A surface that mixes exposed strands, hydrophobic patches and charges of both signs poses a problem of solvation: a binder must cover the nonpolar groups while compensating the polar ones for the water they lose. The target here, a DUF1840 domain-containing protein from Betaproteobacteria, presented such a surface to a helical minibinder. All structures and outcomes below are computed predictions, with no measurements behind them.

Target sequence: MLITFKSATNADLIMHEKSGKEILLLLGKNPDEARGIITVEQLPGAVATLQQATAAEKASSSETATSPSETEPDDEPPVSLAQRAAPFIDMLERAIKAGNPVLWGV

Starting binder: MSEREIIRALRAYFNRINGAVIGQLNDVIADGKKSGDHERVFIILFMIVKGMVKGVLSQNGVTASEEEIDRYTRLMAEPYVRRARRKLQ

Folding the sequences together gives this model.
Amino acid sequence: MLITFKSATNADLIMHEKSGKEILLLLGKNPDEARGIITVEQLPGAVATLQQATAAEKASSSETATSPSETEPDDEPPVSLAQRAAPFIDMLERAIKAGNPVLWGV
Amino acid sequence: MSEREIIRALRAYFNRINGAVIGQLNDVIADGKKSGDHERVFIILFMIVKGMVKGVLSQNGVTASEEEIDRYTRLMAEPYVRRARRKLQ
């Protein structure tokens, strides 16, 4: 299942449901709702929330060393929240500059 | 913007967000293995990559036809397609 994030003057951002729901939960949204919105007024707070969550994850991972739990040599470590969220944060920042909300489920 | 400049911008972006594509592709592959629908893995991969291509083009003020967008999408998706084929074997 996919989630499509939309913002006027921005290209749509299509994400796998798992990644999209994880991001929405961090933002205090209900990912089971059919539709949702991050209003223009909420955008800066959403960016800050995601940046704080990804910074906390990164600091924690760095301190516990680089011991991966992966079993296959050609697989990288599990993709972090910071990595998965980067395109979404990019979209939020573009939406701030444009003065447009971000919507999904529409 | 020349096509060479467009491709350079696309490569730079995809290098930066490679982890995001890999992470989502891993989940898409897992779904495809569970369902047995391997063709859908590639359909979804192209949808994800196409959205990102359109984003880069828009951010750079580039107007492109659907055919051009699809060509850029296939170009950027190529390493991910190879990964998916390897993983789905």

Each variant was made from the template, the best design up to that point, and compared with it. Swaps always refer to the binder.

The first variant combined I17E and I22T in helix 1, where I17 rested on the target's P87 and I22 grazed its E76 and V79. The pair was predicted to leave the binder holding far less tightly. No reliable pose emerged; a charge against proline was a plausible cause, though the swaps were not separated.

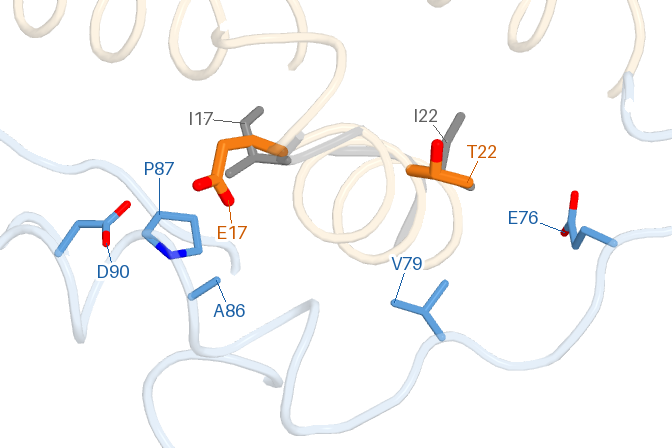
I17E and I22T are shown near target E76, V79 and P87, with old side chains gray, new ones orange and target residues blue. Only one of the repeated predictions is pictured each time, with dashes for its possible hydrogen bonds; a bond that most other predictions lack is treated as absent in the text.

Next came Y13M and A84V. Y13 hydrogen-bonded to target D90, while A84 had no regular partner. Per the model, the swaps probably lowered affinity. Although binder Q59 gained contact with target R94, M13 only brushed D90, suggesting that the lost hydroxyl mattered.

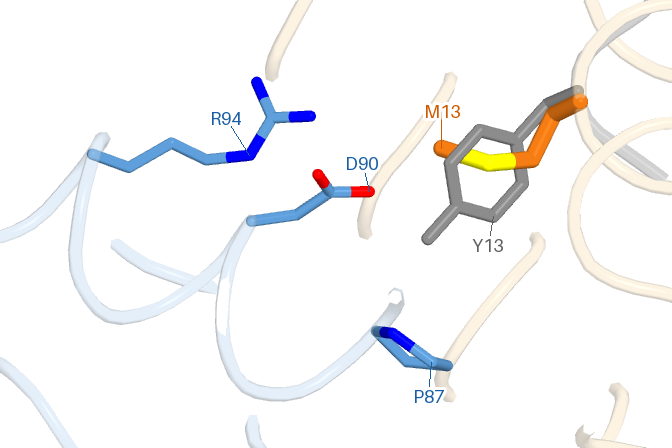
Y13M is shown with target P87, D90 and R94.

I17D alone replaced the isoleucine lying on target P87. What it did to predicted binding was weaken it greatly. The binder could not be placed with confidence, presumably because a proline ring offers a carboxylate nothing in exchange for its water.

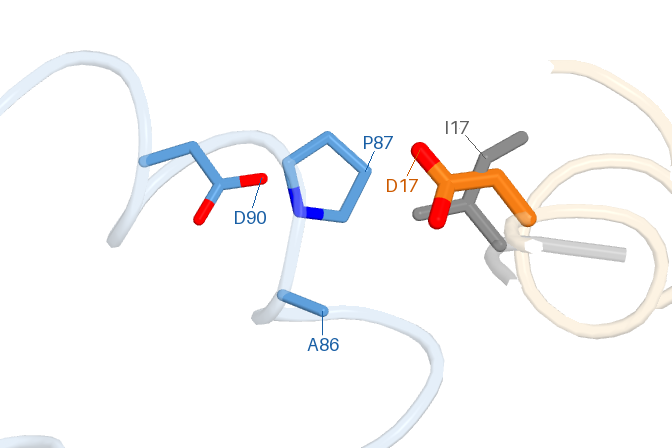
I17D appears beside target A86, P87 and D90.

A30K changed a helix 1 alanine with no lasting target contact. Its computed effect on binding was about neutral. The lysine also found no partner and probably stayed solvated. Elsewhere, binder Q59 met target R94, and helix 3 lost its salt bridges.

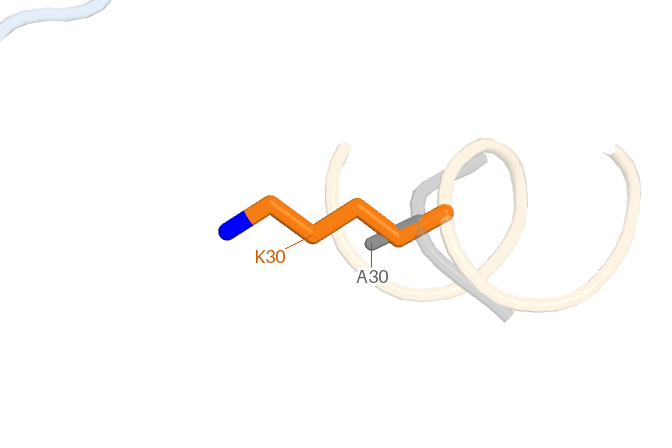
A30K has no target residue near enough to draw.

R16K altered the arginine paired with target D90. In the prediction, it left the binder holding about as tightly. Lysine kept the salt bridge, so either positive group seemed sufficient.

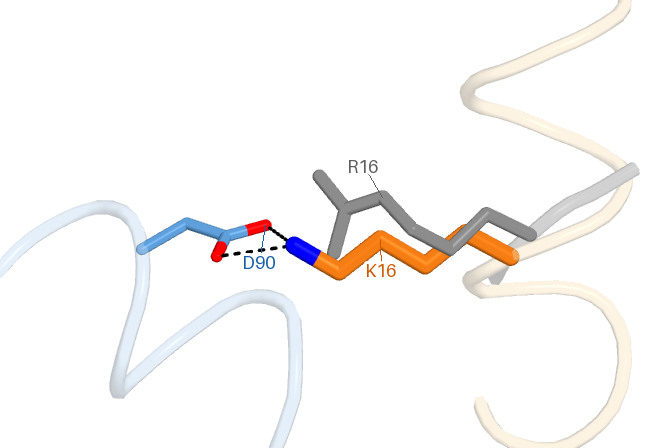
R16K is shown with target D90.

I22Y and D31M replaced the isoleucine skimming target E76 and V79 and the aspartate hydrogen-bonded to target H16. According to the model, they lowered affinity sharply. Y22 made no persistent contact, and M31 merely grazed target M1. The missing bond to histidine was a likely contributor.

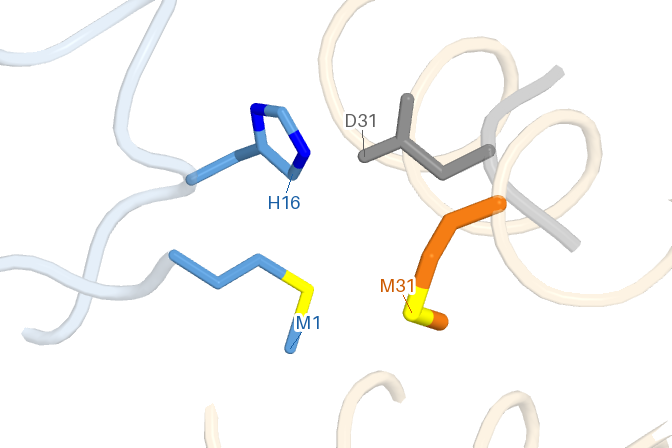
D31M appears near target M1 and H16.

D31A changed the same aspartate, alongside K54A at a helix 2 lysine that brushed target A11. What they did to modelled binding was weaken it severely. A54 still brushed A11, whereas A31 lost touch with the target, which pointed toward position 31.

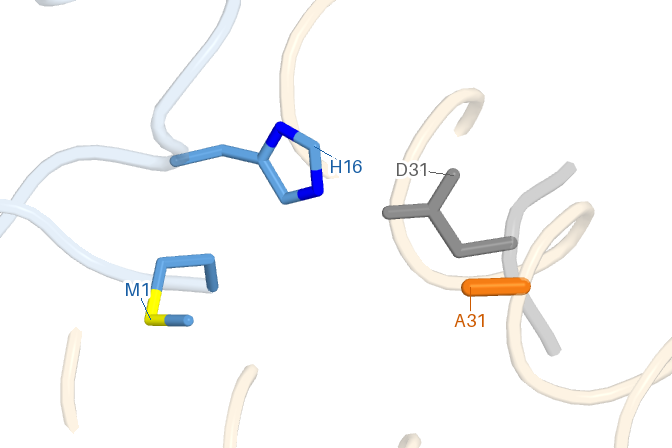
D31A is drawn with target M1 and H16.

I22W and D31L revisited the light contact with target E76 and V79 and the bond to target H16. Their predicted effect was strongly negative. Without a dependable pose, contacts could not apportion the loss.

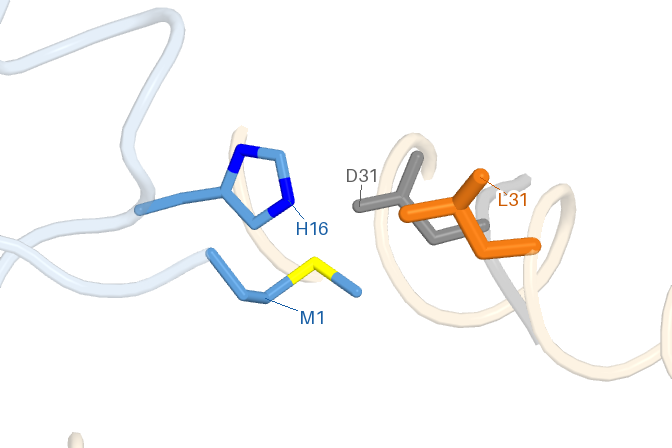
The D31L swap of this pair is shown near target M1 and H16.

D31L then changed the partner of target H16 on its own. It was expected to leave the binder holding far less tightly. Leucine scarcely reached the histidine, binder D27 stopped resting on it, and binder I44 left target L2. This swap alone thus sufficed for a large loss, probably because leucine, like alanine and methionine, could not replace the carboxylate's hydrogen bond.

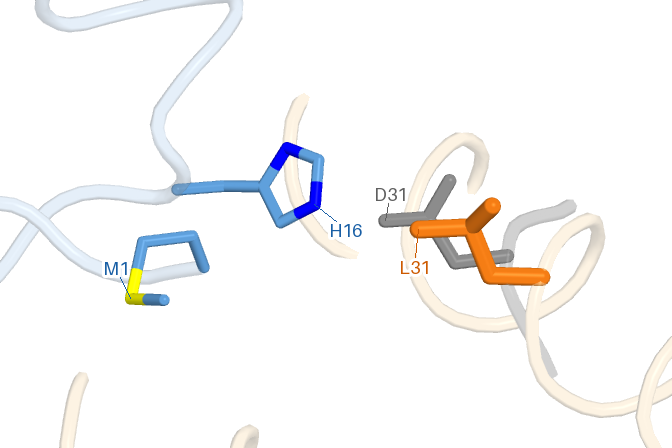
D31L alone is drawn beside target M1 and H16.

I17L varied the contact with target P87, while R86N changed a helix 3 residue with no steady partner. Per the model, they probably did little to affinity. L17 covered target A86 and P87, although binder A20 lost target R84 and binder M52 loosened from P87. Position 17 appeared to tolerate another hydrophobic shape.

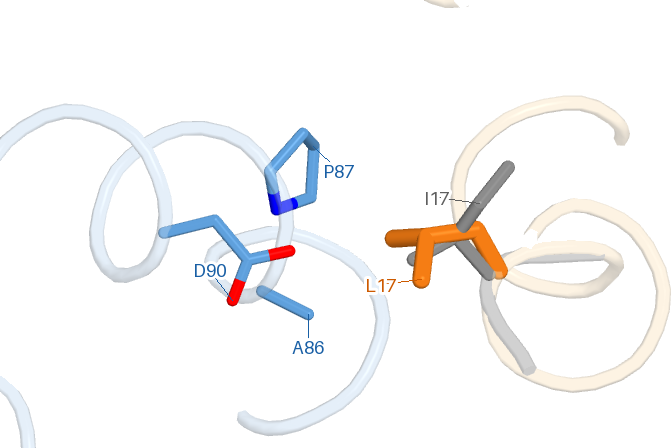
I17L is shown with target A86, P87 and D90.

I22H, at the residue bordering target E76 and V79, was paired with D31L at the partner of target H16. What the pair did to computed binding was weaken it greatly. No trustworthy pose resulted, and since D31L was costly alone, little could be learned about H22.

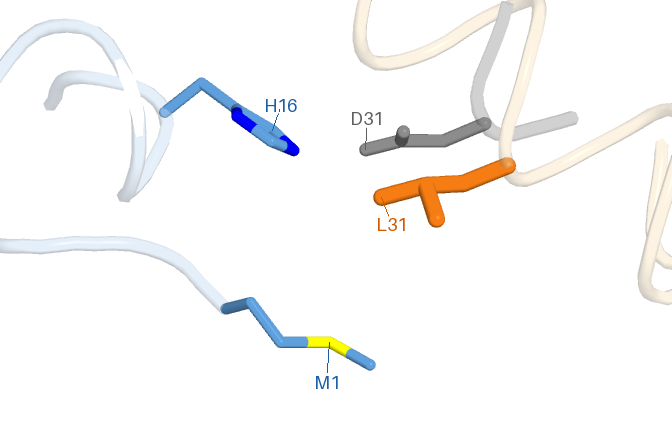
D31L, from the variant with I22H, appears near target M1 and H16.

With the start still the template, D27E and G55Q were made together. D27 lay against target H16 and formed a salt bridge with target K18; G55, in helix 2, hardly reached target A11. The predicted effect on binding was positive, and this variant became the template. E27 kept the aspartate's contacts, while Q55 hydrogen-bonded to the backbone of A11 and, with binder Q59, leaned on target R94. These additions may have outweighed losses that included the bond from binder Y13 to target D90, though neither swap was tested alone.

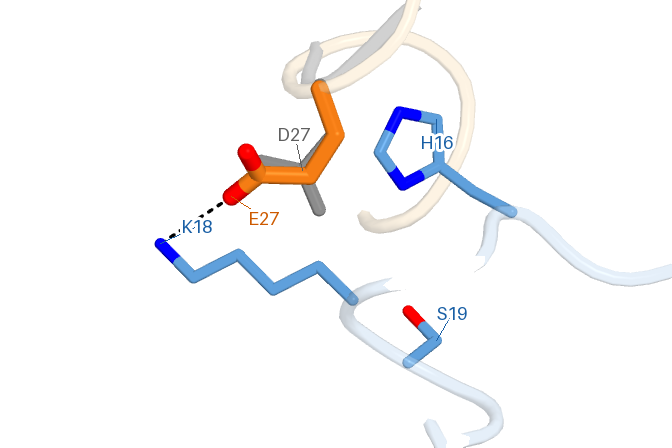
D27E is shown with target H16, K18 and S19.

G51Q replaced a glycine one helical turn away that only skirted target A11 and D12. It was predicted to leave the binder holding more tightly, and was carried forward. Q51 hydrogen-bonded to the backbone of target D12 and lay against that residue and target I14. Binder D31 took over from V28 in packing against target H16, and binder M47 left target L2. Glutamine probably filled a gap while satisfying an exposed backbone group.

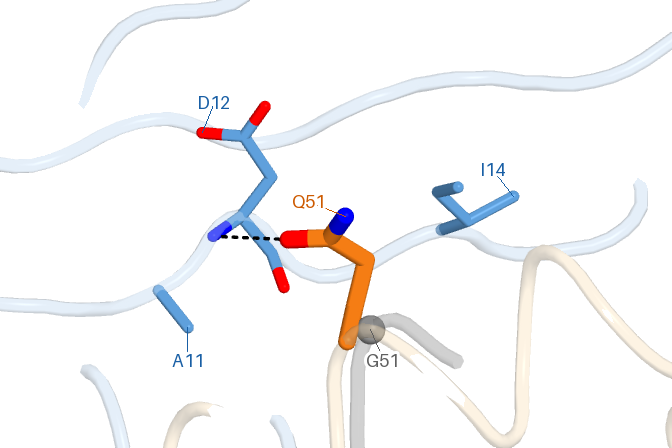
G51Q appears beside target A11, D12 and I14.

M52L changed a neighbor in light contact with target L13 and P87. By the model's estimate, it left affinity about the same, and was not kept. L52 brushed only L13, suggesting a marginal position in this template.

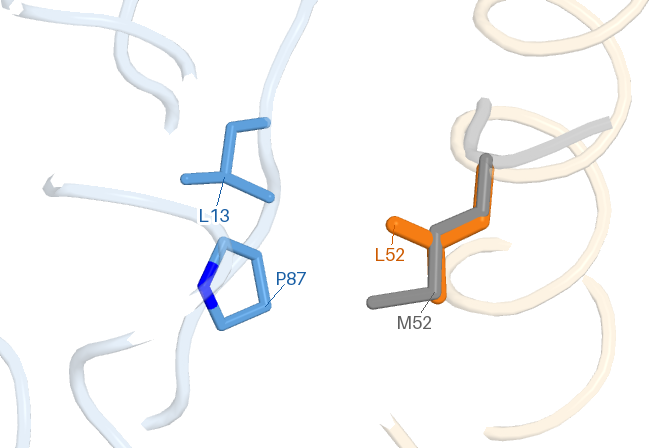
M52L is drawn with target L13 and P87.

E27K and I48F altered the glutamate touching target H16 and K18 and the isoleucine resting on target I14. What they did to predicted binding was weaken it drastically. The pose was uncertain, so repulsion from K18 and crowding at I14 both remained possible explanations.

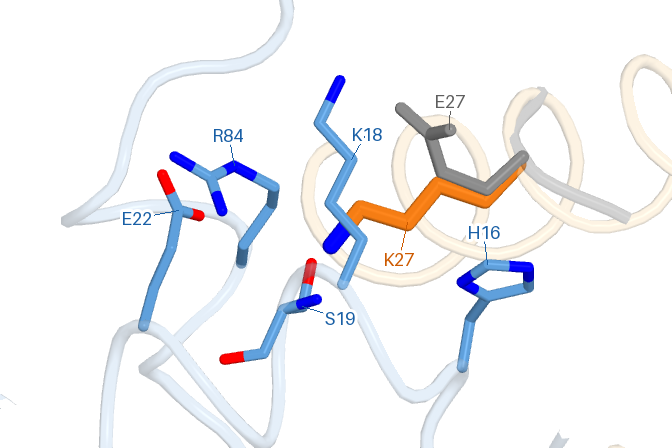
E27K is laid onto the earlier design's pose, near target H16, K18 and E22.

I17F changed the residue on target P87, while E27D restored the original partner of target H16 and K18. Their modelled effect was positive, and both entered the template. F17 spread across target A86, P87 and D90, and D27 retained the salt bridge. Binder Q55 traded target R94 for a hydrogen bond to target N10, and binder Q59 bonded to R94, although binder R16 came near that like charge. The ring's broader coverage was a plausible benefit, but was not isolated.

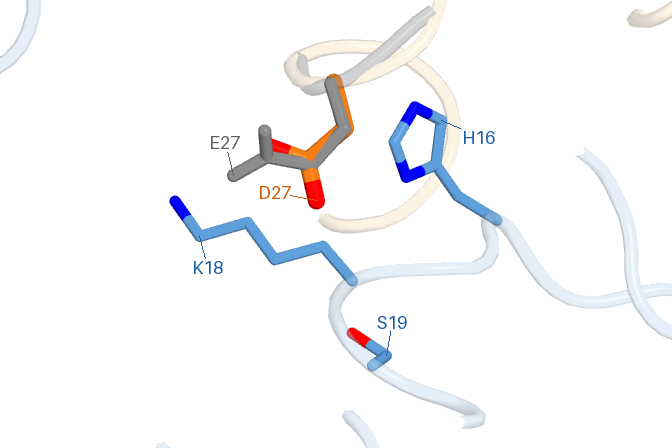
E27D is shown with target H16, K18 and S19.

Q24I and Q51Y replaced glutamines bonded to the target backbone at H16 and D12, respectively. The pair was computed to leave the binder holding far less tightly. No convincing pose was found, perhaps because both backbone anchors had been removed together.

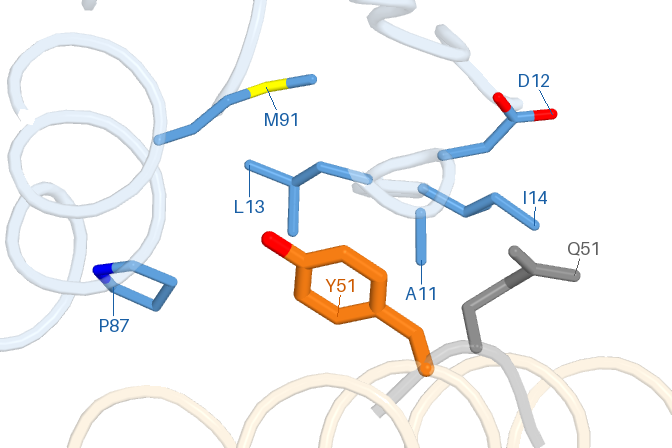
Q51Y appears among target A11, D12, L13 and I14.

Q51Y was also paired with D27Q, changing the partners of the target's D12 backbone and its K18. Per the model, this probably lowered affinity. Y51 still lay on target D12 and I14 but made no hydrogen bond, while Q27 stayed on target H16 and exchanged the salt bridge for a hydrogen bond to target S19. Either lost interaction could have explained the decline.

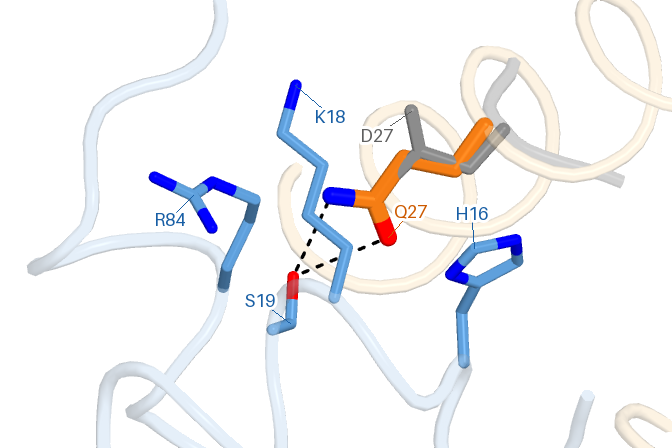
D27Q is drawn with target H16, K18 and S19.

Q51E placed a charge at the residue bonded to the target's D12 backbone. What it did to predicted binding was leave it roughly as it was, so the template stood. E51 preserved a backbone bond and the packing, which apparently mattered more than the nearby like charge of D12 or the lost bond from binder Q55 to target N10.

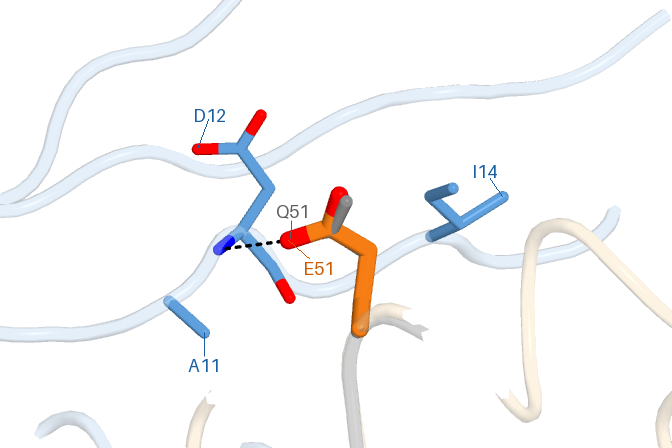
Q51E is shown beside target A11, D12 and I14.

The best design therefore carried I17F, G51Q and G55Q, with aspartate back at position 27. It was predicted to bind far better than the start, through a confidently modelled interface.

Final binder: MSEREIIRALRAYFNRFNGAVIGQLNDVIADGKKSGDHERVFIILFMIVKQMVKQVLSQNGVTASEEEIDRYTRLMAEPYVRRARRKLQ

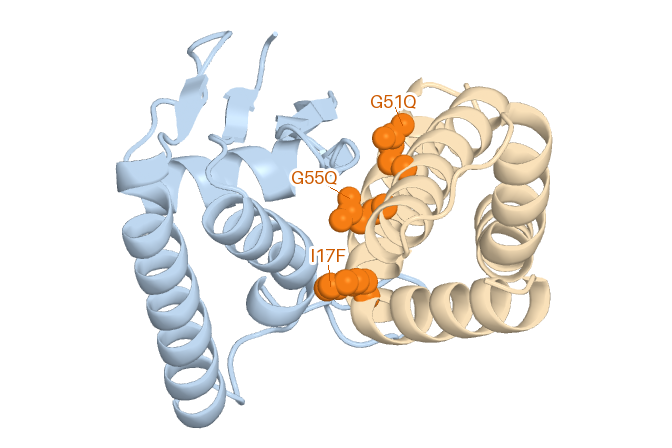
The final complex shows the target in pale blue and the binder in pale orange, with side chains that differ from the start as orange spheres.

On binder helix 1, the predictions favored a hydrophobic residue at 17, phenylalanine in the best design, over target P87, and aspartate at 31 for target H16. Either arginine or lysine at 16 served target D90. Paired swaps suggested, less firmly, an acid at 27 for target K18 and glutamine at 24 for the backbone of H16. On helix 2, the predictions favored side chains at 51 and 55 long and polar enough to hydrogen-bond to the target backbone at D12 and A11, while binder I44, M47 and I48 covered target L2 and I14. They argued most clearly against an acid at 17 or a nonpolar residue at 31, and also against combinations that gave up the salt bridge at 27 or the backbone bonds at 24 and 51.